A methionine flanked by glycines, with tyrosines close by, marks this site on a DUF2283 domain-containing protein from Polycladomyces. The binder was a nanobody, numbered here sequentially along its chain. All structures and outcomes were computed, so every statement about binding is a prediction with no affinity measurement behind it.

Target sequence: MKAQVTYDDYAGMGYIYFTPPTPGCVVKTVELEVNSDLMLDFDRNGRLVGIELGGKTSDRLKEWAGRNHIFEKHFHHDKGYFFRFMMTDLPHTLQYAVVEHVVFHFKDDRYNDFIGIDLYDIDQYSESFLVGN

Starting nanobody: QVQLVESGGGLVQAEGSLRLSCLVSGDLSAASSIGWYRQAPGKQREFVARIIFGDLPSYADSVRGRFTISKDNSKKTLYLQMGSLQPEDTAVYYCRLMFRSIYWGQGTQVTVSS

Modelled complex:
């Protein structure tokens, strides 16, 4: 089974799976509008199943390669439960982008320094895959 | 650094076929992600087909069963075999490769007439 986070040092490309990989499950791929180095992979049901990080956007992901269960479960008083992955200890501070029920966090105001992701539609995801409980 | 040159586009009748090629100046076998995207006039660029980490290909639902992506590492060439072409397949087709950076080709025009 592939790790949840993969990174190819030679090619400089990383991938994060939000569901276990299933051959042929990706039917739609779009660029994130604010950062074209971040590609969003959707399945037939519209679920975000993974993201590809290229170029400098992938740099922080190098130290996470090979890891599983990288998410934590959190609660927001207005939005309910969500799964969060953050690569820095800092709270998201300056900028974020929202696609459907997913929030992408950036450290900089030009959306170049990707630092984490929130998945708010938690019923579409396996807590045991994301968190490991 | 890496250059991508698409070819094989042109005018074709509905239900016809075309084969697109993308010549890669670098090491195609080292690419982590390689694929085809297209952009019709007035629309956003959309995913067509992709191979990532040498996995089995993925296809947009609109082309699944009609298009086939493949590559030949010895010829440094990515292919898109397009069959059963329809007017809605009319677009500029772009090759995209991920190796240290994201590279795009210049695009090749495909026009499907009824």
């Amino acid at each position: 089974m592939k790790a949840q986070v993969t990174y190819d040092d030679y090619a400089g490309m990383g991938y994060i799976y939000f569901t276990p990989p299933t051959p042929g499950c990706v039917v739609k791929t779009v660029e994130l509008e604010v950062n074209s180095d971040l590609m969003l992979d959707f399945d037939r049901n519209g679920r975000l199943v993974g993201i590809e990080l290229g170029g400098k956007t992938s740099d922080r992901l190098k130290e996470w390669a090979g890891r599983n269960h990288i998410f934590e479960k959190h609660f927001h008083h207005d939005k309910g439960y969500f799964f969060r992955f953050m690569m820095t200890d800092l709270p998201h501070t300056l900028q974020y982008a929202v696609v459907e029920h997913v929030v992408f966090h950036f450290k900089d105001d030009r959306y170049n320094d990707f630092i984490g992701i929130d998945l708010y539609d938690i019923d579409q995801y396996s807590e045991s895959f994301l968190v490991g409980n | 650094q890496v250059q991508l040159v698409e070819s094989g586009g042109g005018l074709v009748q509905a239900e016809g076929s075309l084969r697109l090629s993308c010549l890669v100046s670098g090491d195609l076998s080292a690419a982590s992600s390689i694929g085809w995207y297209r952009q019709a006039p007035g629309k956003q660029r959309e995913f067509v087909a992709r191979i990532i980490f040498g996995d089995l290909p993925s296809y947009a639902d609109s082309v699944r069963g009609r298009f086939t992506i493949s590559k030949d590492n010895s010829k440094k060439t990515l292919y898109l075999q397009m069959g059963s072409l329809q007017p809605e397949d009319t677009a500029v087709y772009y090759c995209r490769l991920m190796f240290r950076s994201i590279y795009w080709g210049q695009g090749t025009q495909v026009t499907v007439s009824s």

At the start, the nanobody's I52, F53 and M98 gathered around that methionine, the target's M13, while F99 and R100 lay against the loop bearing Y10 and A11. Binder residues R50, D55 and R96 formed salt bridges with the target's D41, K2 and E52, respectively. This was the first working design, and each set of replacements was compared with the working design of the moment.

F53Y+R100D+I102K was far inferior by the score. In the starting nanobody, F53 of CDR2 had covered the target's M13 and Y15, while in CDR3, R100 had hydrogen-bonded to the Y10–A11 backbone and I102 had rested against D37. The variant could not be placed reliably. Reversing the charge at 100, near an acidic stretch of the target, may have hurt, but the replacements could not be judged separately.

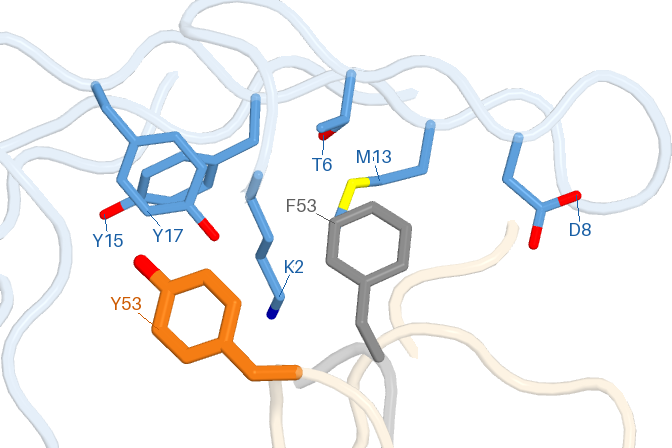
F53Y, laid onto the earlier design's pose near the target's M13 and Y15, with the old side chain gray, the new one orange and target residues blue. Dashes in these pictures mark polar contacts in a single prediction; a bond that most other predictions lack is treated as absent in the text.

With D55S, computed binding went down. The CDR2 aspartate had formed a salt bridge with the target's K2, which the shorter, neutral serine only grazed. A bridge from binder R45 to target E31 also disappeared. The negative charge facing K2 appeared to be worth keeping.

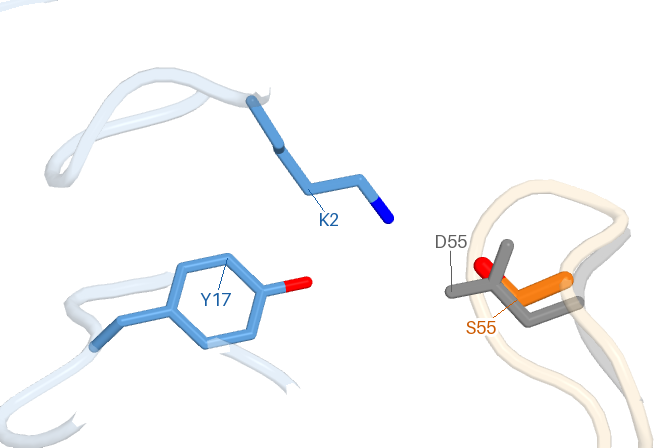
D55S beside the target's K2 and Y17.

M98Q was predicted to be harmful. The CDR3 methionine had lain against the target's M13 and G54, and the glutamine variant gave no dependable model of the complex. Glutamine is similar in length but ends in a polar amide, probably a poor match for this nonpolar patch.

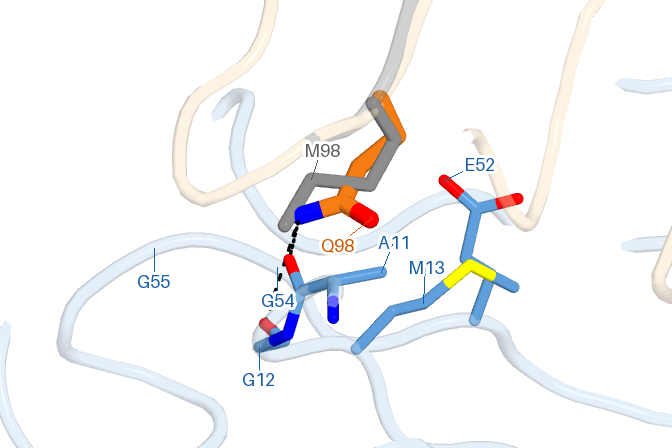
M98Q with the target's G12, M13, G54 and G55.

For I52L+L56M+M98Y, predicted binding was much stronger. In CDR2, L52 kept the target's Y15 and exchanged M13 for E52, while M56 touched P23 as the leucine had. Y98 preserved the contacts with M13 and G54 and added hydrogen bonds to the backbone of G12 and G55. A ring tipped with a hydroxyl plausibly suits this glycine-rich spot, where the main chain is accessible, although the gain belonged to the set as a whole. Despite losing the binder's R45 bridge to E31 and its I102 contact with D37, this became the working design.

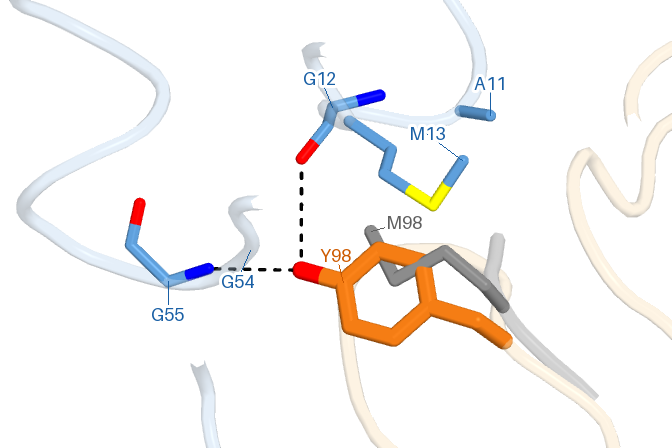
M98Y among the target's G12, M13, G54 and G55.

S29G+S32G+I102Q was predicted to be advantageous. Position 29 in CDR1 had no lasting contact before or after, and G32 merely brushed the target's A11 and M13, where the serine had leaned on M13. Q102 traded the isoleucine's contact with S36 for a hydrogen bond to E31, while binder F53 slipped off Y15. An amide may suit that polar edge, or the glycines may have let CDR1 relax. All three replacements were carried forward.

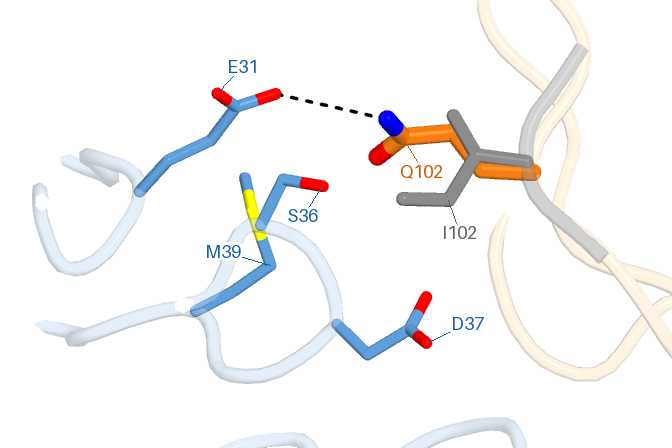
I102Q near the target's E31, S36, D37 and M39.

F53R+Y98S+Q102N sent computed binding down. R53 gained a salt bridge to the target's D8 but gave up M13. S98 still touched M13 and hydrogen-bonded to E52, yet lost the tyrosine's contacts with G54 and G55, and N102 bonded to the S36 backbone instead of E31. Binder S33 also left M13. The new polar links apparently did not make up for thinner coverage of that methionine.

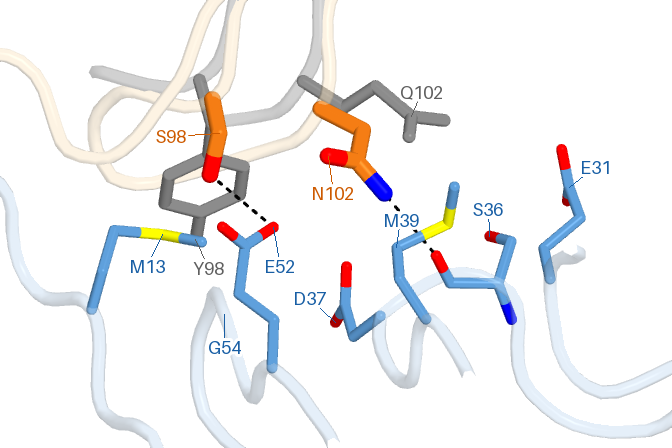
Y98S+Q102N with the target's M13, E31, S36, E52 and G54.

A31F was predicted to be severely damaging. Alanine and phenylalanine alike barely reached the target's A11, and binder R50 even gained a salt bridge to E52, so the contacts did not explain the drop. The bulky ring may have disturbed the shape of CDR1.

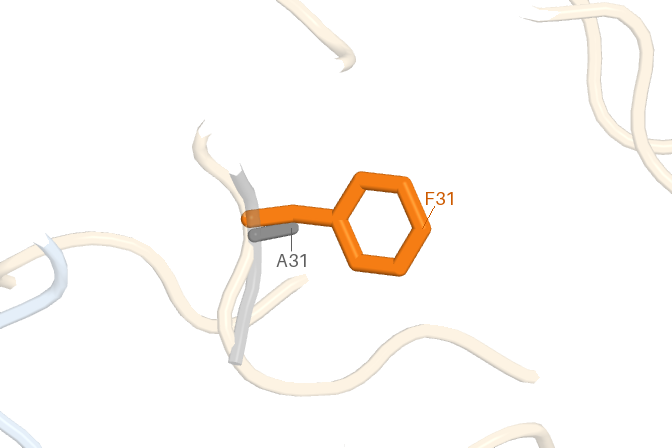
A31F, with no target residue close enough to be drawn.

Predicted binding was far weaker with G32K+R50M+S58K. G32 had skimmed the target's A11 and M13, while in CDR2, R50 had paired with D41 and S58 had rested on V26. No trustworthy arrangement emerged for the variant. Removing the salt bridge and fitting long lysines in place of small residues were both plausible causes.

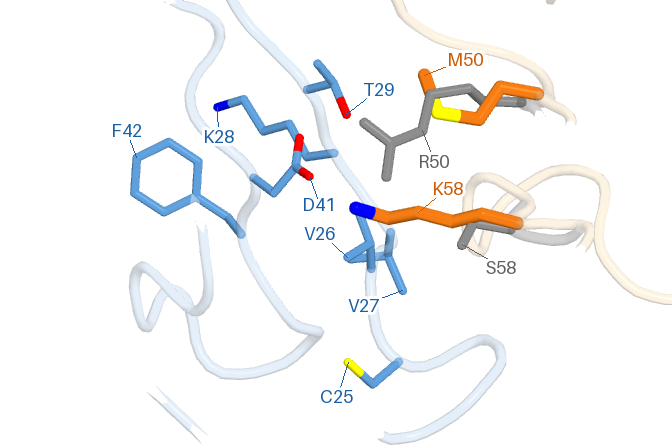
R50M+S58K, laid onto the earlier design's pose near the target's V26, K28 and D41.

P57I was superior by the score. This CDR2 position made only glancing contact with the target's G24 in either form, but its surroundings shifted. Binder R50 added a salt bridge to E52, and F53 reached T6 and regained Y15, while M56 left P23. Releasing the proline's backbone constraint may have let the loop settle more favorably. P57I joined the working design.

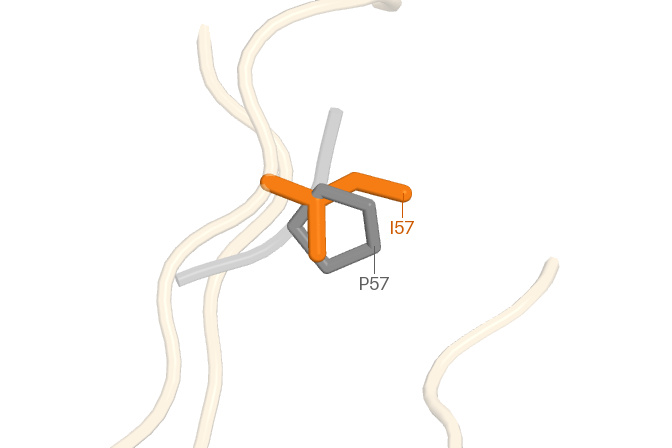
P57I, with no target residue near enough to be shown.

A30R left computed binding about level. The CDR1 arginine kept the alanine's contact with the target's Y10 and added a salt bridge to D8. An exposed ion pair often gains little once the cost of shedding water and ordering a long side chain is paid, which may have applied here. The working design kept A30.

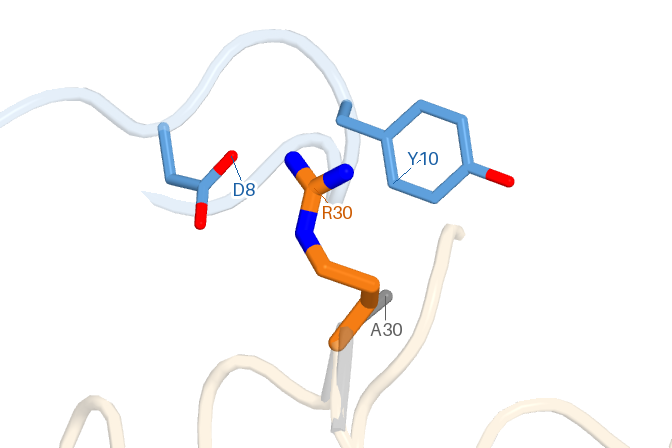
A30R beside the target's D8 and Y10.

L52P made computed binding fall sharply. The leucine had sat against the target's Y15, whereas proline held no steady contact. Neighboring F53 lost Y15 too, M56 lost K2 and R100 no longer lay against Y10, although Y98 picked up D37. Proline, short and lacking a backbone NH, probably both uncovered Y15 and distorted CDR2.

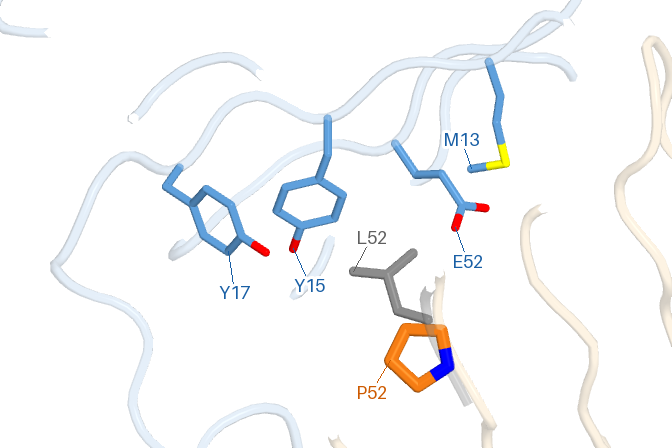
L52P with the target's M13, Y15, Y17 and E52.

Q102H was predicted to be harmless, with no clear gain. In the working design, the glutamine now only brushed the target's E31, S36 and M39. Histidine hydrogen-bonded to S36 and D37, and binder Y98 added a bond to the G12 backbone. Extra bonds evidently counted for little here, and Q102 stayed.

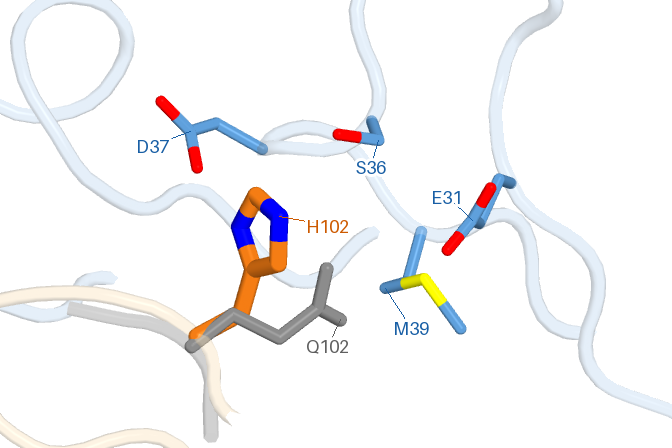
Q102H near the target's E31, S36, D37 and M39.

G32K+Y59F+R96Y proved much inferior by the score. G32 had lightly touched the target's A11 and M13, and Y59 of CDR2 had skirted V26 and V27. R96 of CDR3 had lain on M39 while forming a salt bridge with E52. The variant's placement was too uncertain to read. Losing that bridge was a likely cost, but G32K had now appeared in two poorly scoring sets and could have contributed.

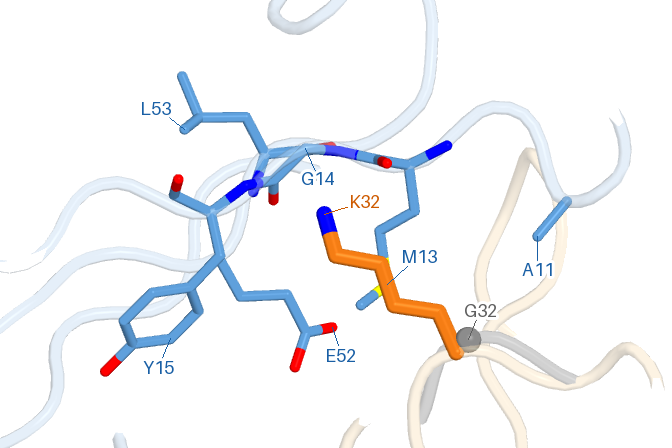
G32K, laid onto the earlier design's pose near the target's A11, M13 and Y15.

G32P was predicted to be tolerated, scoring about the same. Proline fitted against the target's A11 and M13 more closely than glycine had. Elsewhere, binder R100 gained contact with A11 but no longer rested on Y10, F53 lost D8, and Y98 bonded to the G12 backbone. The position evidently did not need glycine's flexibility, though G32 was retained.

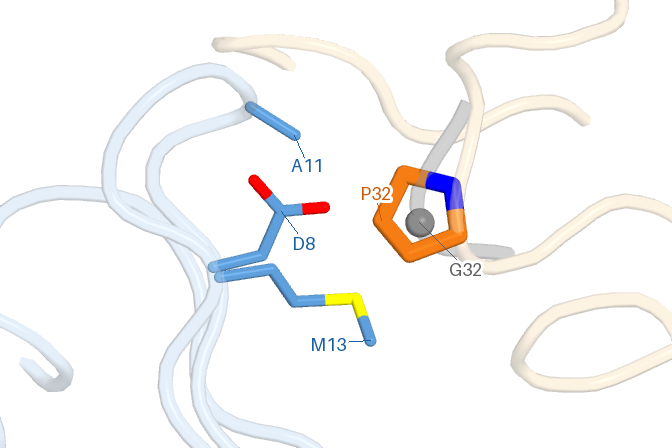
G32P with the target's D8, A11 and M13.

With A30G+R50I+L52F, predicted binding was far weaker. A30 had touched the target's Y10, R50 had bridged D41 and E52, and L52 had met Y15. The new contacts could not be modelled with confidence. Isoleucine cannot balance those carboxylates, and phenylalanine may have crowded Y15, but neither effect was isolated.

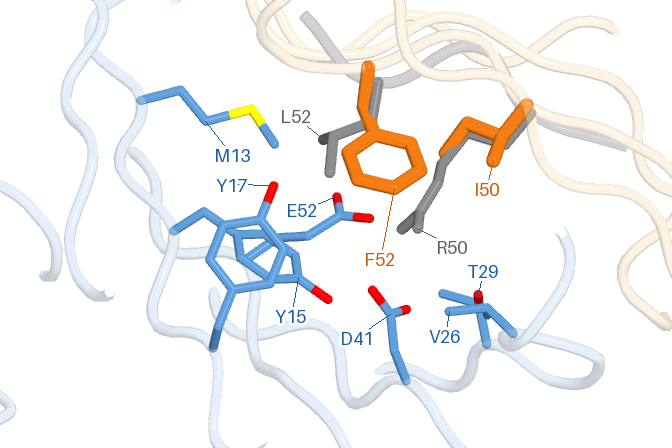
R50I+L52F near the target's Y15, D41 and E52.

G32D+F53A+Y98F was predicted to be very harmful. F53 had spanned the target's T6, D8, M13 and Y15, and Y98 had covered M13 and G54 while bonding to the G55 backbone. No reliable complex was obtained. The set removed a central ring and a hydroxyl, and put a charge where G32 had brushed the nonpolar A11 and M13. Any of these might have mattered.

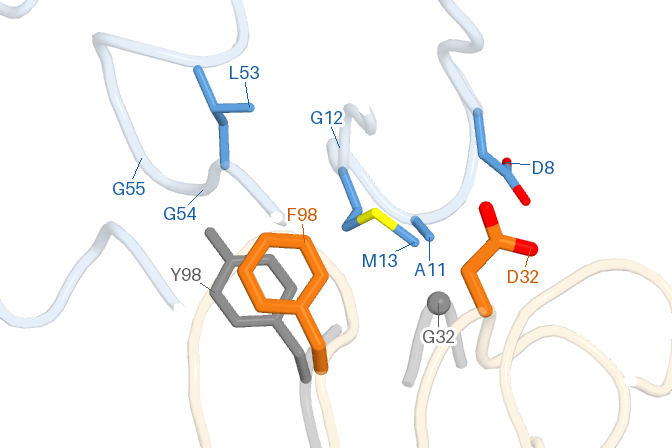
G32D+Y98F with the target's D8, A11, M13, G54 and G55.

M56K+I57Y+S58R drove computed binding steeply down. In CDR2, M56 had lain along the target's K2, I57 had grazed G24 and S58 had touched V26. The variant had no well-defined position on the target. New positive charges near the target's K2 and K28 may have been repelled, or the larger side chains may not have fitted.

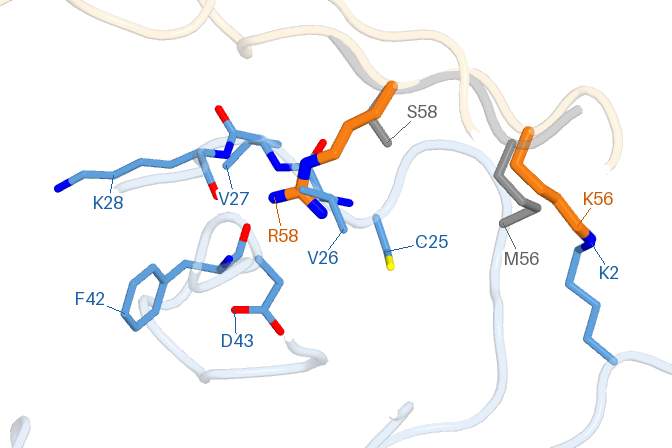
M56K+S58R, laid onto the earlier design's pose near the target's K2, V26 and K28.

The best design overall carried S29G+S32G+I52L+L56M+P57I+M98Y+I102Q. It was far superior to the start by the score, and its interface was modelled with confidence.

Final nanobody: QVQLVESGGGLVQAEGSLRLSCLVSGDLGAAGSIGWYRQAPGKQREFVARILFGDMISYADSVRGRFTISKDNSKKTLYLQMGSLQPEDTAVYYCRLYFRSQYWGQGTQVTVSS

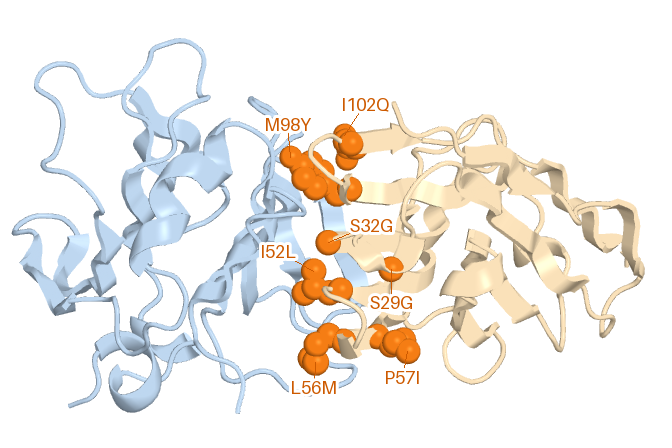
The whole final complex, with the target pale blue, the binder pale orange and side chains that differ from the start as orange spheres.

Against this target, the predictions favored nonpolar coverage of M13 and Y15, supplied by binder L52, F53 and Y98, with the tyrosine also bonding to the backbone by G54 and G55. Around that core they favored complementary charges: binder D55 facing K2, R50 facing D41 and E52, and R96 facing E52. The evidence for these arginines, and for F53, came only from combined replacements. Binder F99 and R100 held the Y10–A11 loop, while framework F47 covered V27–T29 and D61 paired with R44, though of these only R100 was ever varied.

Isoleucine was preferred to proline at binder position 57, and positions 30, 32 and 102 had some latitude, accepting arginine, proline and histidine, respectively. The predictions argued against phenylalanine at 31, proline at 52, glutamine at 98 and removing the charge at 55. Less directly, they discouraged charged residues at 32 and long basic ones at 56 and 58. Adding salt bridges or hydrogen bonds at the rim did not by itself improve predicted binding.